Engineer: The binder covers a mostly helical face of an Actinomyces tetratricopeptide repeat protein, where exposed hydrophobic side chains lie beside polar and charged ones.

The target is MTLFEQILADRERVLGLDHPDILASRGNLAGVYLFAGRLDEAIDLLEKTLAEALRVLGSGHPDTSLFRNNLVTAYRAVGRDEDAAALLDPPSDHDDADIRTPS

The starting binder, our first template, is DREELDRLIEIAMAFLENQLELLEAREDDEEAREAYRKLRELYEAAKKIRERARSSNEDSEERYRRALRTIFNKAAFLFERFQRQ

This is the structural model for those sequences.
Amino acid sequence: MTLFEQILADRERVLGLDHPDILASRGNLAGVYLFAGRLDEAIDLLEKTLAEALRVLGSGHPDTSLFRNNLVTAYRAVGRDEDAAALLDPPSDHDDADIRTPS
Amino acid sequence: DREELDRLIEIAMAFLENQLELLEAREDDEEAREAYRKLRELYEAAKKIRERARSSNEDSEERYRRALRTIFNKAAFLFERFQRQ
């Protein structure tokens, strides 16, 4: 557990927070949290990682899809099935660029 | 517990599948191909645990959880080492 946290912190210090490798390391750490049963930490990390990947890489990028799938897995593990479904089936009536406040 | 084991299996399989997909997209990279082969072996081991767990009794569940933990830790370490390149 702490080894992968230390690796991420070291990479952030050396590479900067916006480096593409940081997104991959965050995704890996989130998987570690998921398997350890640290579900809230995994979700927090994946939500931030997916948001950044959408901004930097775009919704069609393979890495963005991987982070999305990991977040779906995490949501289901905590019983947040509606949130998981929303990630897999976004509203069809809106353009992808539409920014919405939660209702 | 059986529900916990099923959850761990699902998490491990999804993690491994996502990592394999990433490595497969970089097939021109010799280091990515080597990591893919090693990760593929771990994935196949996890699949065998999934199949055996479907027919297992409660006494076997802890053994399967330990095996999955070993597989997952190896996969996570392998992926981190690949990204250091």
């Amino acid at each position: 557990m702490t080894l992968f946290e230390q690796i991420l912190a070291d990479r952030e210090r050396v590479l900067g927070l916006d480096h593409p490798d940081i997104l991959a390391s965050r995704g890996n750490l989130a998987g570690v949290y998921l398997f350890a049963g640290r579900l809230d930490e995994a979700i927090d990390l994946l939500e931030k990682t997916l948001a950044e990947a959408l901004r930097v890489l775009g919704s069609g990028h393979p890495d963005t899809s991987l982070f999305r799938n990991n977040l779906v897995t995490a949501y289901r593990a905590v019983g947040r099935d509606e949130d998981a479904a929303a990630l897999l089936d976004p509203p069809s009536d809106h353009d992808d660029a539409d920014i919405r406040t939660p209702s | 517990d059986r529900e916990e084991l099923d959850r761990l299996i699902e998490i491990a399989m999804a993690f491994l599948e996502n990592q394999l997909e990433l490595l497969e997209a970089r097939e021109d990279d010799e280091e990515a191909r080597e990591a893919y082969r090693k990760l593929r072996e771990l994935y196949e081991a996890a699949k065998k645990i999934r199949e055996r767990a479907r027919s297992s009794n409660e006494d076997s569940e802890e053994r399967y959880r330990r095996a999955l933990r070993t597989i997952f830790n190896k996969a996570a370490f392998l992926f981190e080492r690949f990204q250091r390149q």

How do they meet?

Analyst: Through binder helices 1 and 3. The binder's L8, I11, A12, L68, R69 and F72 surround target F35, while its N18 hydrogen-bonds to target N70 and its E80 pairs with target R11. Every structure and binding effect here is a prediction, and none has been measured.

Engineer: What happens with A to M at position 12 and R to E at position 84?

Analyst: A large predicted loss, with no reliable pose. Removing binder R84's repulsion with target R11 looks sensible, but A12 sits against target F35, where methionine may not fit. The two effects can't be separated.

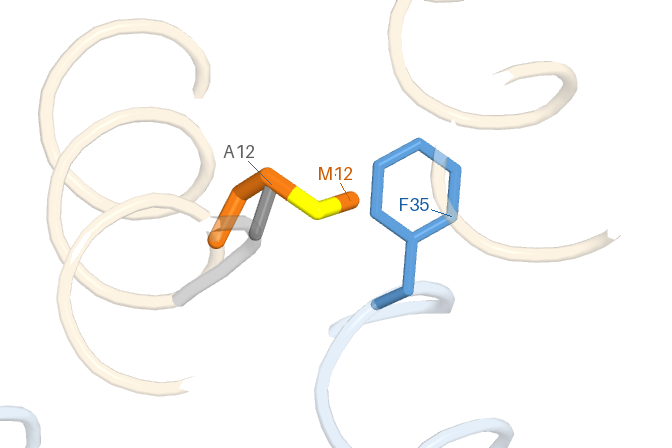
A to M at position 12 near target F35, with the old side chain gray, the new orange and target residues blue. These views use one predicted model apiece and draw its polar contacts as dashes; only those that persist from model to model count as bonds in the text.

Engineer: And Q to E at position 19, A to F at 76 and E to F at 80?

Analyst: That candidate is predicted to weaken binding greatly, and its placement is uncertain. It gives up E80's salt bridge to target R11, and two new rings may crowd the area around target F4 and N28.

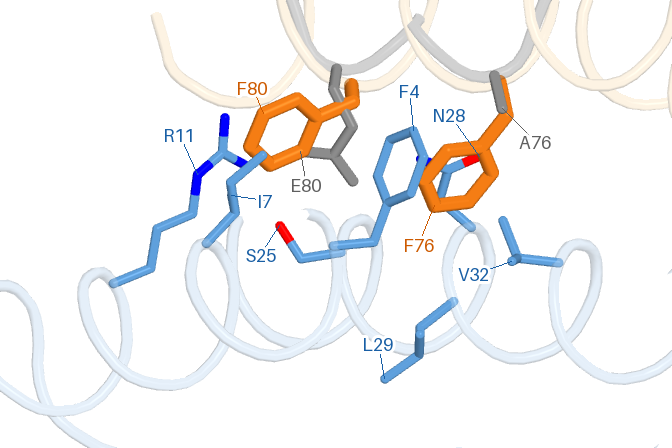
E to F at 80 and A to F at 76, overlaid on the earlier pose near target F4, R11 and N28.

Engineer: How about N to D at position 18, R to W at 69 and F to D at 79?

Analyst: Computed to be strongly unfavorable, without a dependable pose. N18 hydrogen-bonded to target N70, and aspartate lacks its donor group. Added bulk beside target F35 or charge near target A24 could also contribute.

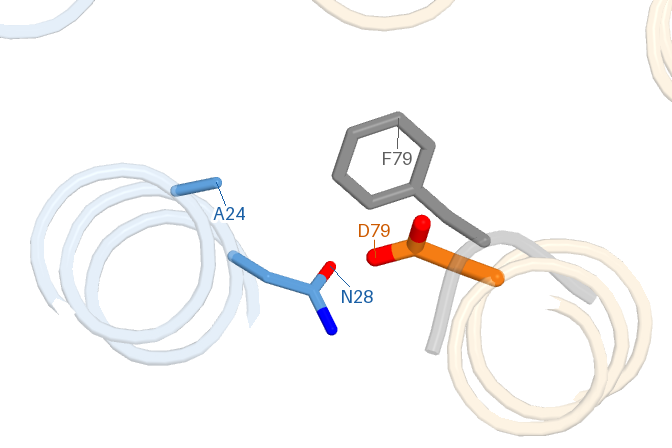
F to D at 79, overlaid on the earlier pose near target A24 and N28.

Engineer: What about E to K at position 21 and A to K at 76?

Analyst: A predicted loss, again with no settled pose. E21 had no stable contact, whereas A76 rested on target F4, so I suspect the cost of burying a charge there.

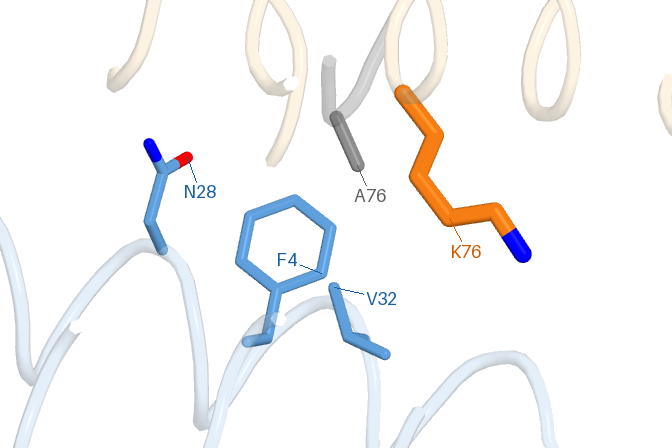
A to K at 76 beside target F4, N28 and V32.

Engineer: And L to N at position 22 with A to V at 76?

Analyst: A large predicted gain, making this the template. L22 only grazed the target, but asparagine hydrogen-bonds to target D63 and the P62 backbone. V76 extends alanine's packing from target F4 to N28 and V32, and binder N18 adds bonds to target T73 and the N69 backbone. Both changes plausibly suit their surroundings, one polar and one largely hydrophobic.

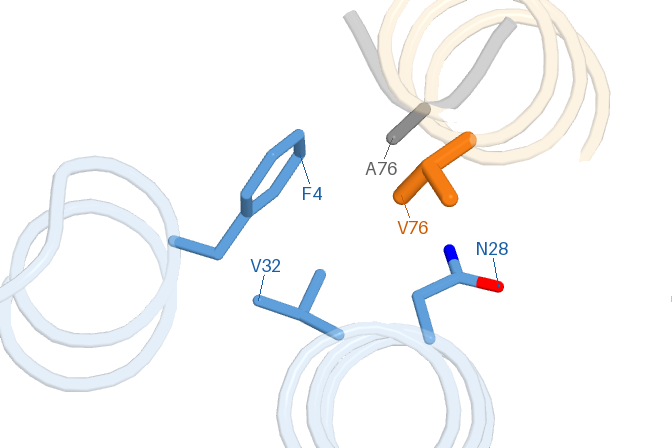
A to V at 76 among target F4, N28 and V32.

Engineer: What of R to L at position 7, N to F at 22, F to Y at 72 and N to E at 73?

Analyst: These are predicted to be highly deleterious. L7, Y72 and E73 pick up packing on target A77, V32 and F4 respectively, but F22 forfeits both of asparagine's hydrogen bonds, which may matter more.

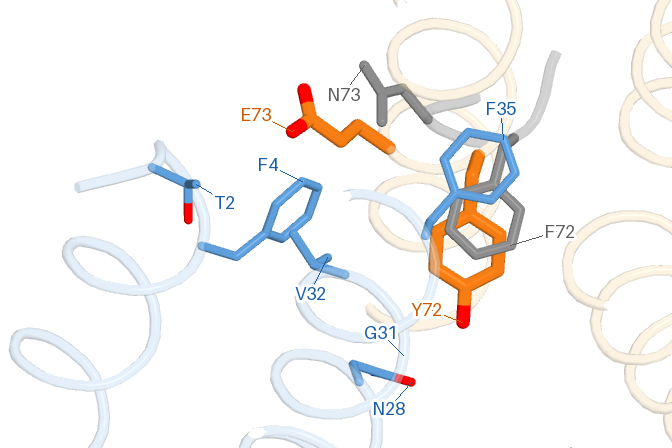
F to Y at 72 and N to E at 73 near target F4, G31, V32 and F35.

Engineer: And L to K at position 8, F to W at 15 and R to T at 69?

Analyst: The set is predicted to strengthen binding and becomes the template. K8 keeps leucine's packing on target F35 and adds a hydrogen bond to its backbone, and T69 also stays against F35. W15, like phenylalanine, lies over target G31, whose lack of a side chain presumably leaves room for a broad ring.

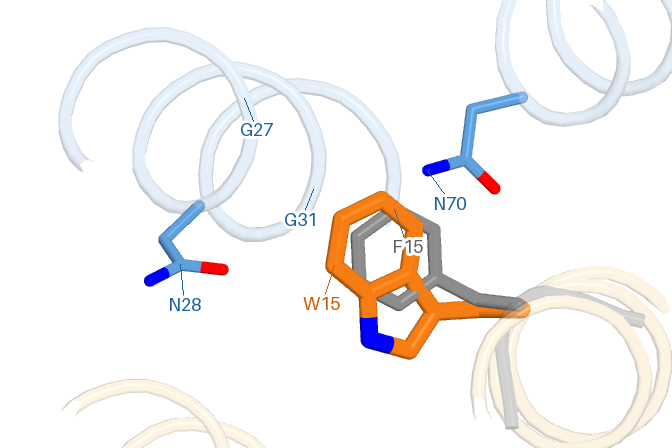
F to W at 15 near target G27, N28, G31 and N70.

Engineer: How do R to V at position 7, W to Y at 15, R to H at 26 and E to F at 80 fare?

Analyst: They are computed to be unfavorable. Y15 gains a hydrogen bond to target N28 and F80 packs widely, but two salt bridges disappear: binder R26 with target D63, and binder E80 with target R11. The new contacts apparently don't compensate.

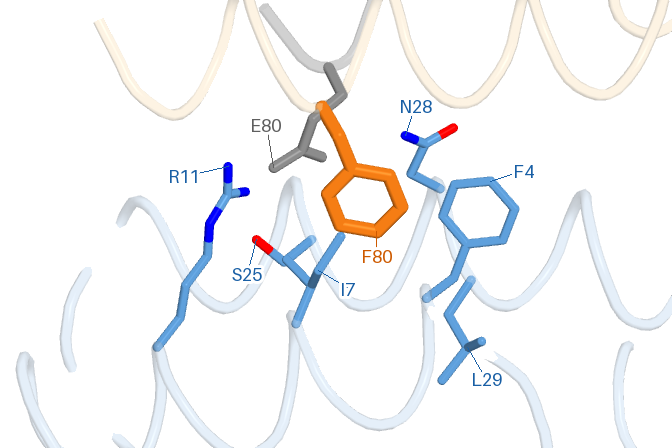
E to F at 80 among target F4, I7, R11, S25 and N28.

Engineer: What about I to A at position 11, E to D at 21, N to L at 22 and F to V at 79?

Analyst: The predicted loss is large, and the binder shifts. L22 loses the bonds to target P62 and D63, V79 leaves target L66, and A11 no longer reaches target A77. Several supports go at once, so none can be singled out.

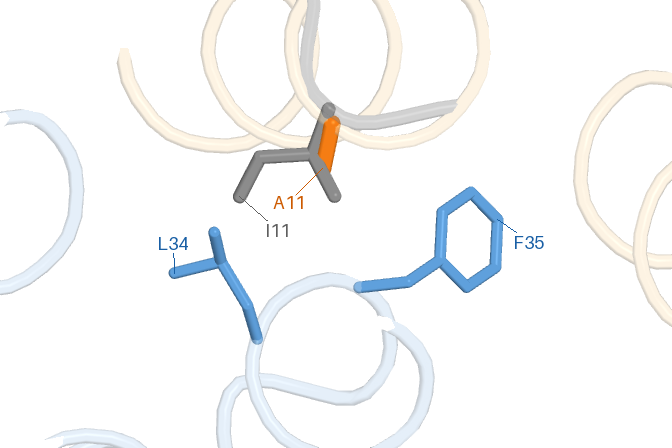
I to A at 11 near target L34 and F35, with the old binder overlaid on the new pose.

Engineer: And I to Y at position 11 with V to A at 76?

Analyst: That pair is predicted to weaken binding. Y11 retains target L34 and A77 and adds L39, while A76 loses valine's contact with target V32. Poorer filling at 76 is one possible cause, and an awkward tyrosine is another.

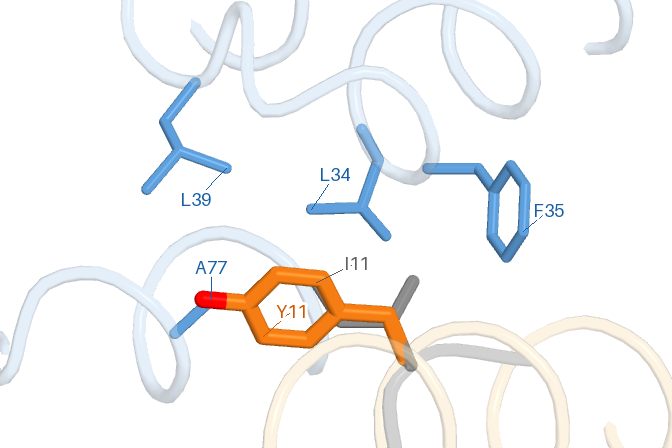
I to Y at 11 near target L34, L39 and A77.

Engineer: What follows from R to Y at position 7 and N to D at 18?

Analyst: A large predicted loss, with no trustworthy pose. R7 hardly met the target, but N18 bonded to target N70, T73 and the N69 backbone. Aspartate can't donate to a backbone carbonyl, which makes it the likelier cause, especially as both candidates carrying it lose their pose.

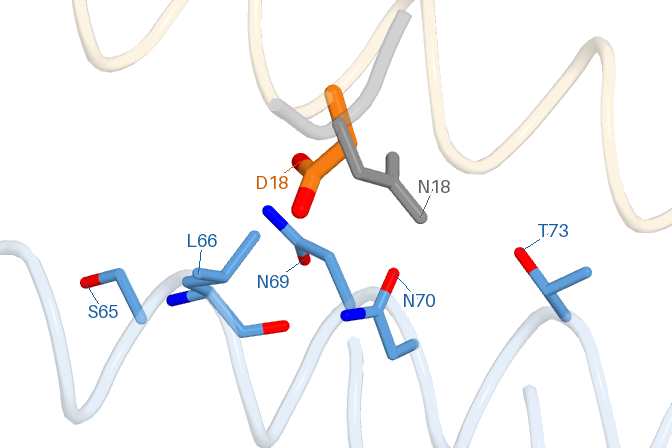
N to D at 18, overlaid on the earlier pose near target N69, N70 and T73.

Engineer: And R to Q at position 7, L to I at 16, D to L at 29 and Y to L at 64?

Analyst: This is predicted to be beneficial, and becomes the template. Where arginine only brushed target L39, Q7 hydrogen-bonds to the target A77 backbone. Binder W15 also gains packing on target L34 and L46. The other changes make no lasting target contact, though they could act through the binder's fold.

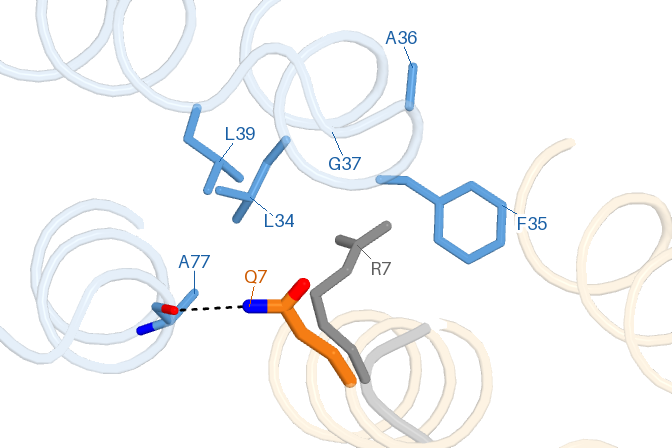
R to Q at 7 near target L39 and A77.

Engineer: How about I to K at position 11, F to L at 72 and F to Y at 77?

Analyst: Computed to be very unfavorable, with no convincing pose. All three originals made hydrophobic contacts: I11 with target L34 and A77, F72 with target G31 and F35, and F77 with target F4. Lysine's charge seems particularly ill suited to such surroundings.

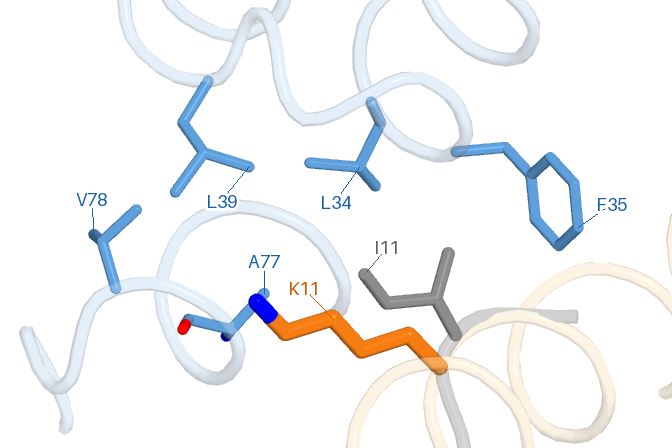
I to K at 11, overlaid on the earlier pose near target L34, F35 and A77.

Engineer: And Q to V at position 19 with E to L at 80?

Analyst: They are predicted to weaken binding sharply. V19 has no stable contact, while L80 reaches beyond target F4 to L3 and I7. Meanwhile helix 1 loses its contacts with target A77 and one with T73, so packing at one end may come at the other's expense.

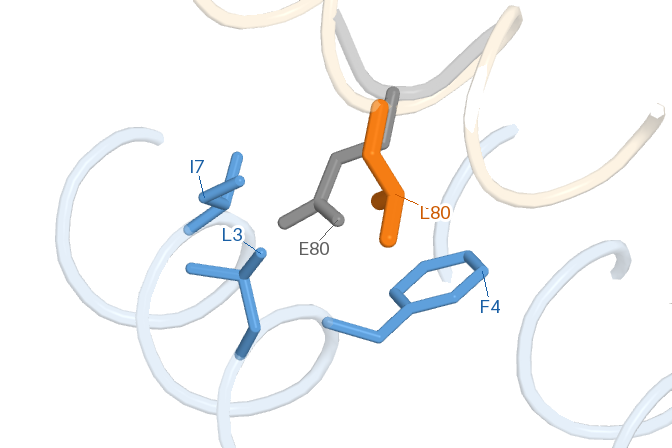
E to L at 80 near target L3, F4 and I7, with the old binder overlaid on the new pose.

Engineer: What about R to W at position 26 and E to I at 80?

Analyst: A predicted loss. W26 trades the salt bridge with target D63 for packing on target H61 and P62, and I80 adds contact with target N28. Binder W15 also leaves target L34 and L46. Again, hydrophobic contact seems a poor substitute for a charge pair.

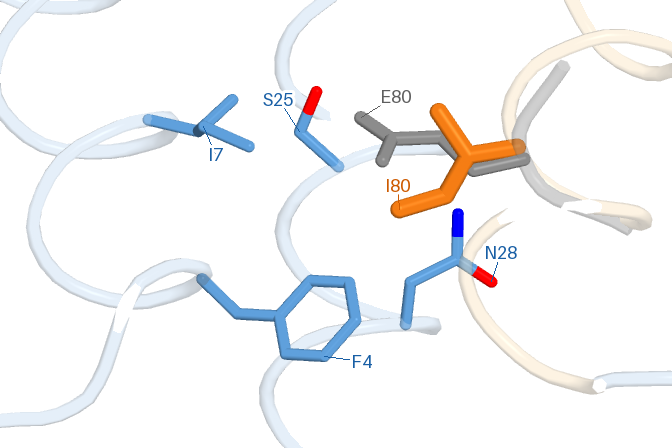
E to I at 80 near target F4 and N28.

Engineer: And Q to R at position 19 with E to D at 80?

Analyst: The pair is predicted to be strongly deleterious. The local contacts don't explain it, since R19 gains a hydrogen bond to target N70 and D80 a salt bridge to target R11. However, binder W15 loses target L34, L46 and N70, so arginine may be displacing it.

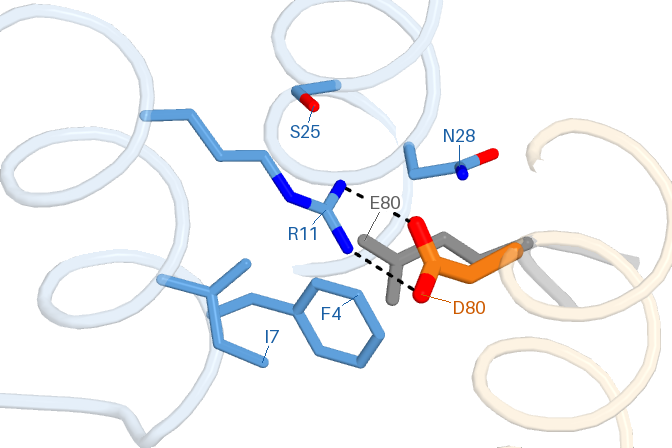
E to D at 80 near target F4 and R11.

Engineer: What happens with F to E at position 72 and F to L at 79?

Analyst: That is computed to be unfavorable. E72 stays against target F35 but no longer covers G31, and L79 loses target L66. Smaller side chains, one of them charged, probably cover this hydrophobic surface less well.

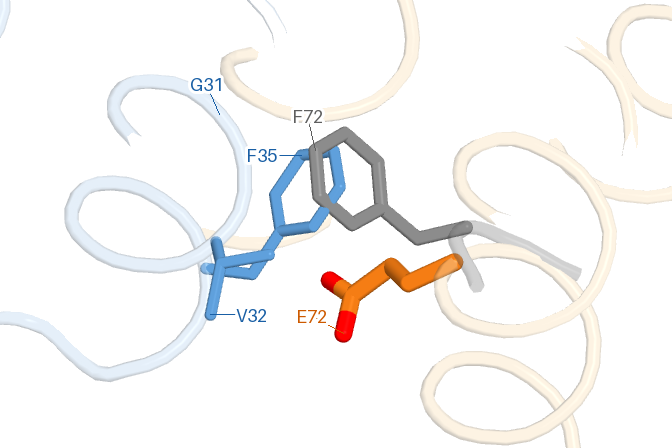
F to E at 72 beside target G31, V32 and F35.

Engineer: Which design comes out best?

Analyst: The template carrying Q7, K8, W15, I16, N22, L29, L64, T69 and V76, with a confidently modelled interface and a large predicted gain over the start.

Its sequence is DREELDQKIEIAMAWIENQLENLEAREDLEEAREAYRKLRELYEAAKKIRERARSSNEDSEERLRRALTTIFNKAVFLFERFQRQ

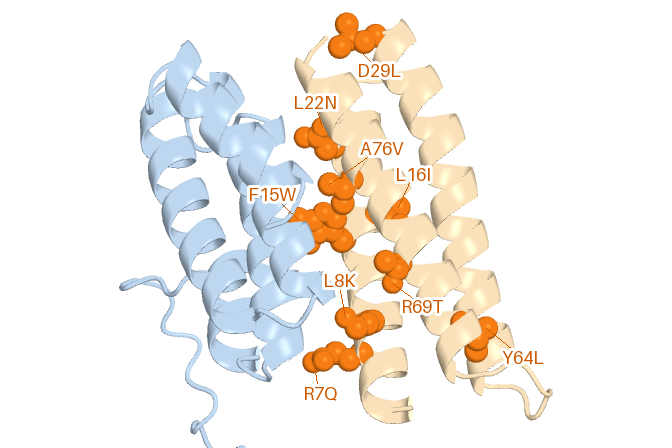
The final complex, with the target pale blue, the binder pale orange and changed side chains as orange spheres.

Engineer: So what does this target want from a binder?

Analyst: The predictions favor a hydrophobic center with well-placed polar contacts around it. Binder W15 and F72 lay rings over target G31, I11 meets target L34, and K8, a small A12, L68 and T69 surround target F35. Compact V76 and aromatic F77 cover target F4, while F79 rests on target L66.

Along helix 1, they favor amides and a charge pair: Q7 for the target A77 backbone, N18 for target N69, N70 and T73, N22 for target P62 and D63, and R26 for target D63.

They disfavor charge at binder positions 11, 18, 72 and 76, hydrophobic replacements at 22 and 26, and replacing Q19 or E80, even when new contacts appear. Since every candidate combines changes, each preference for a single position remains an inference.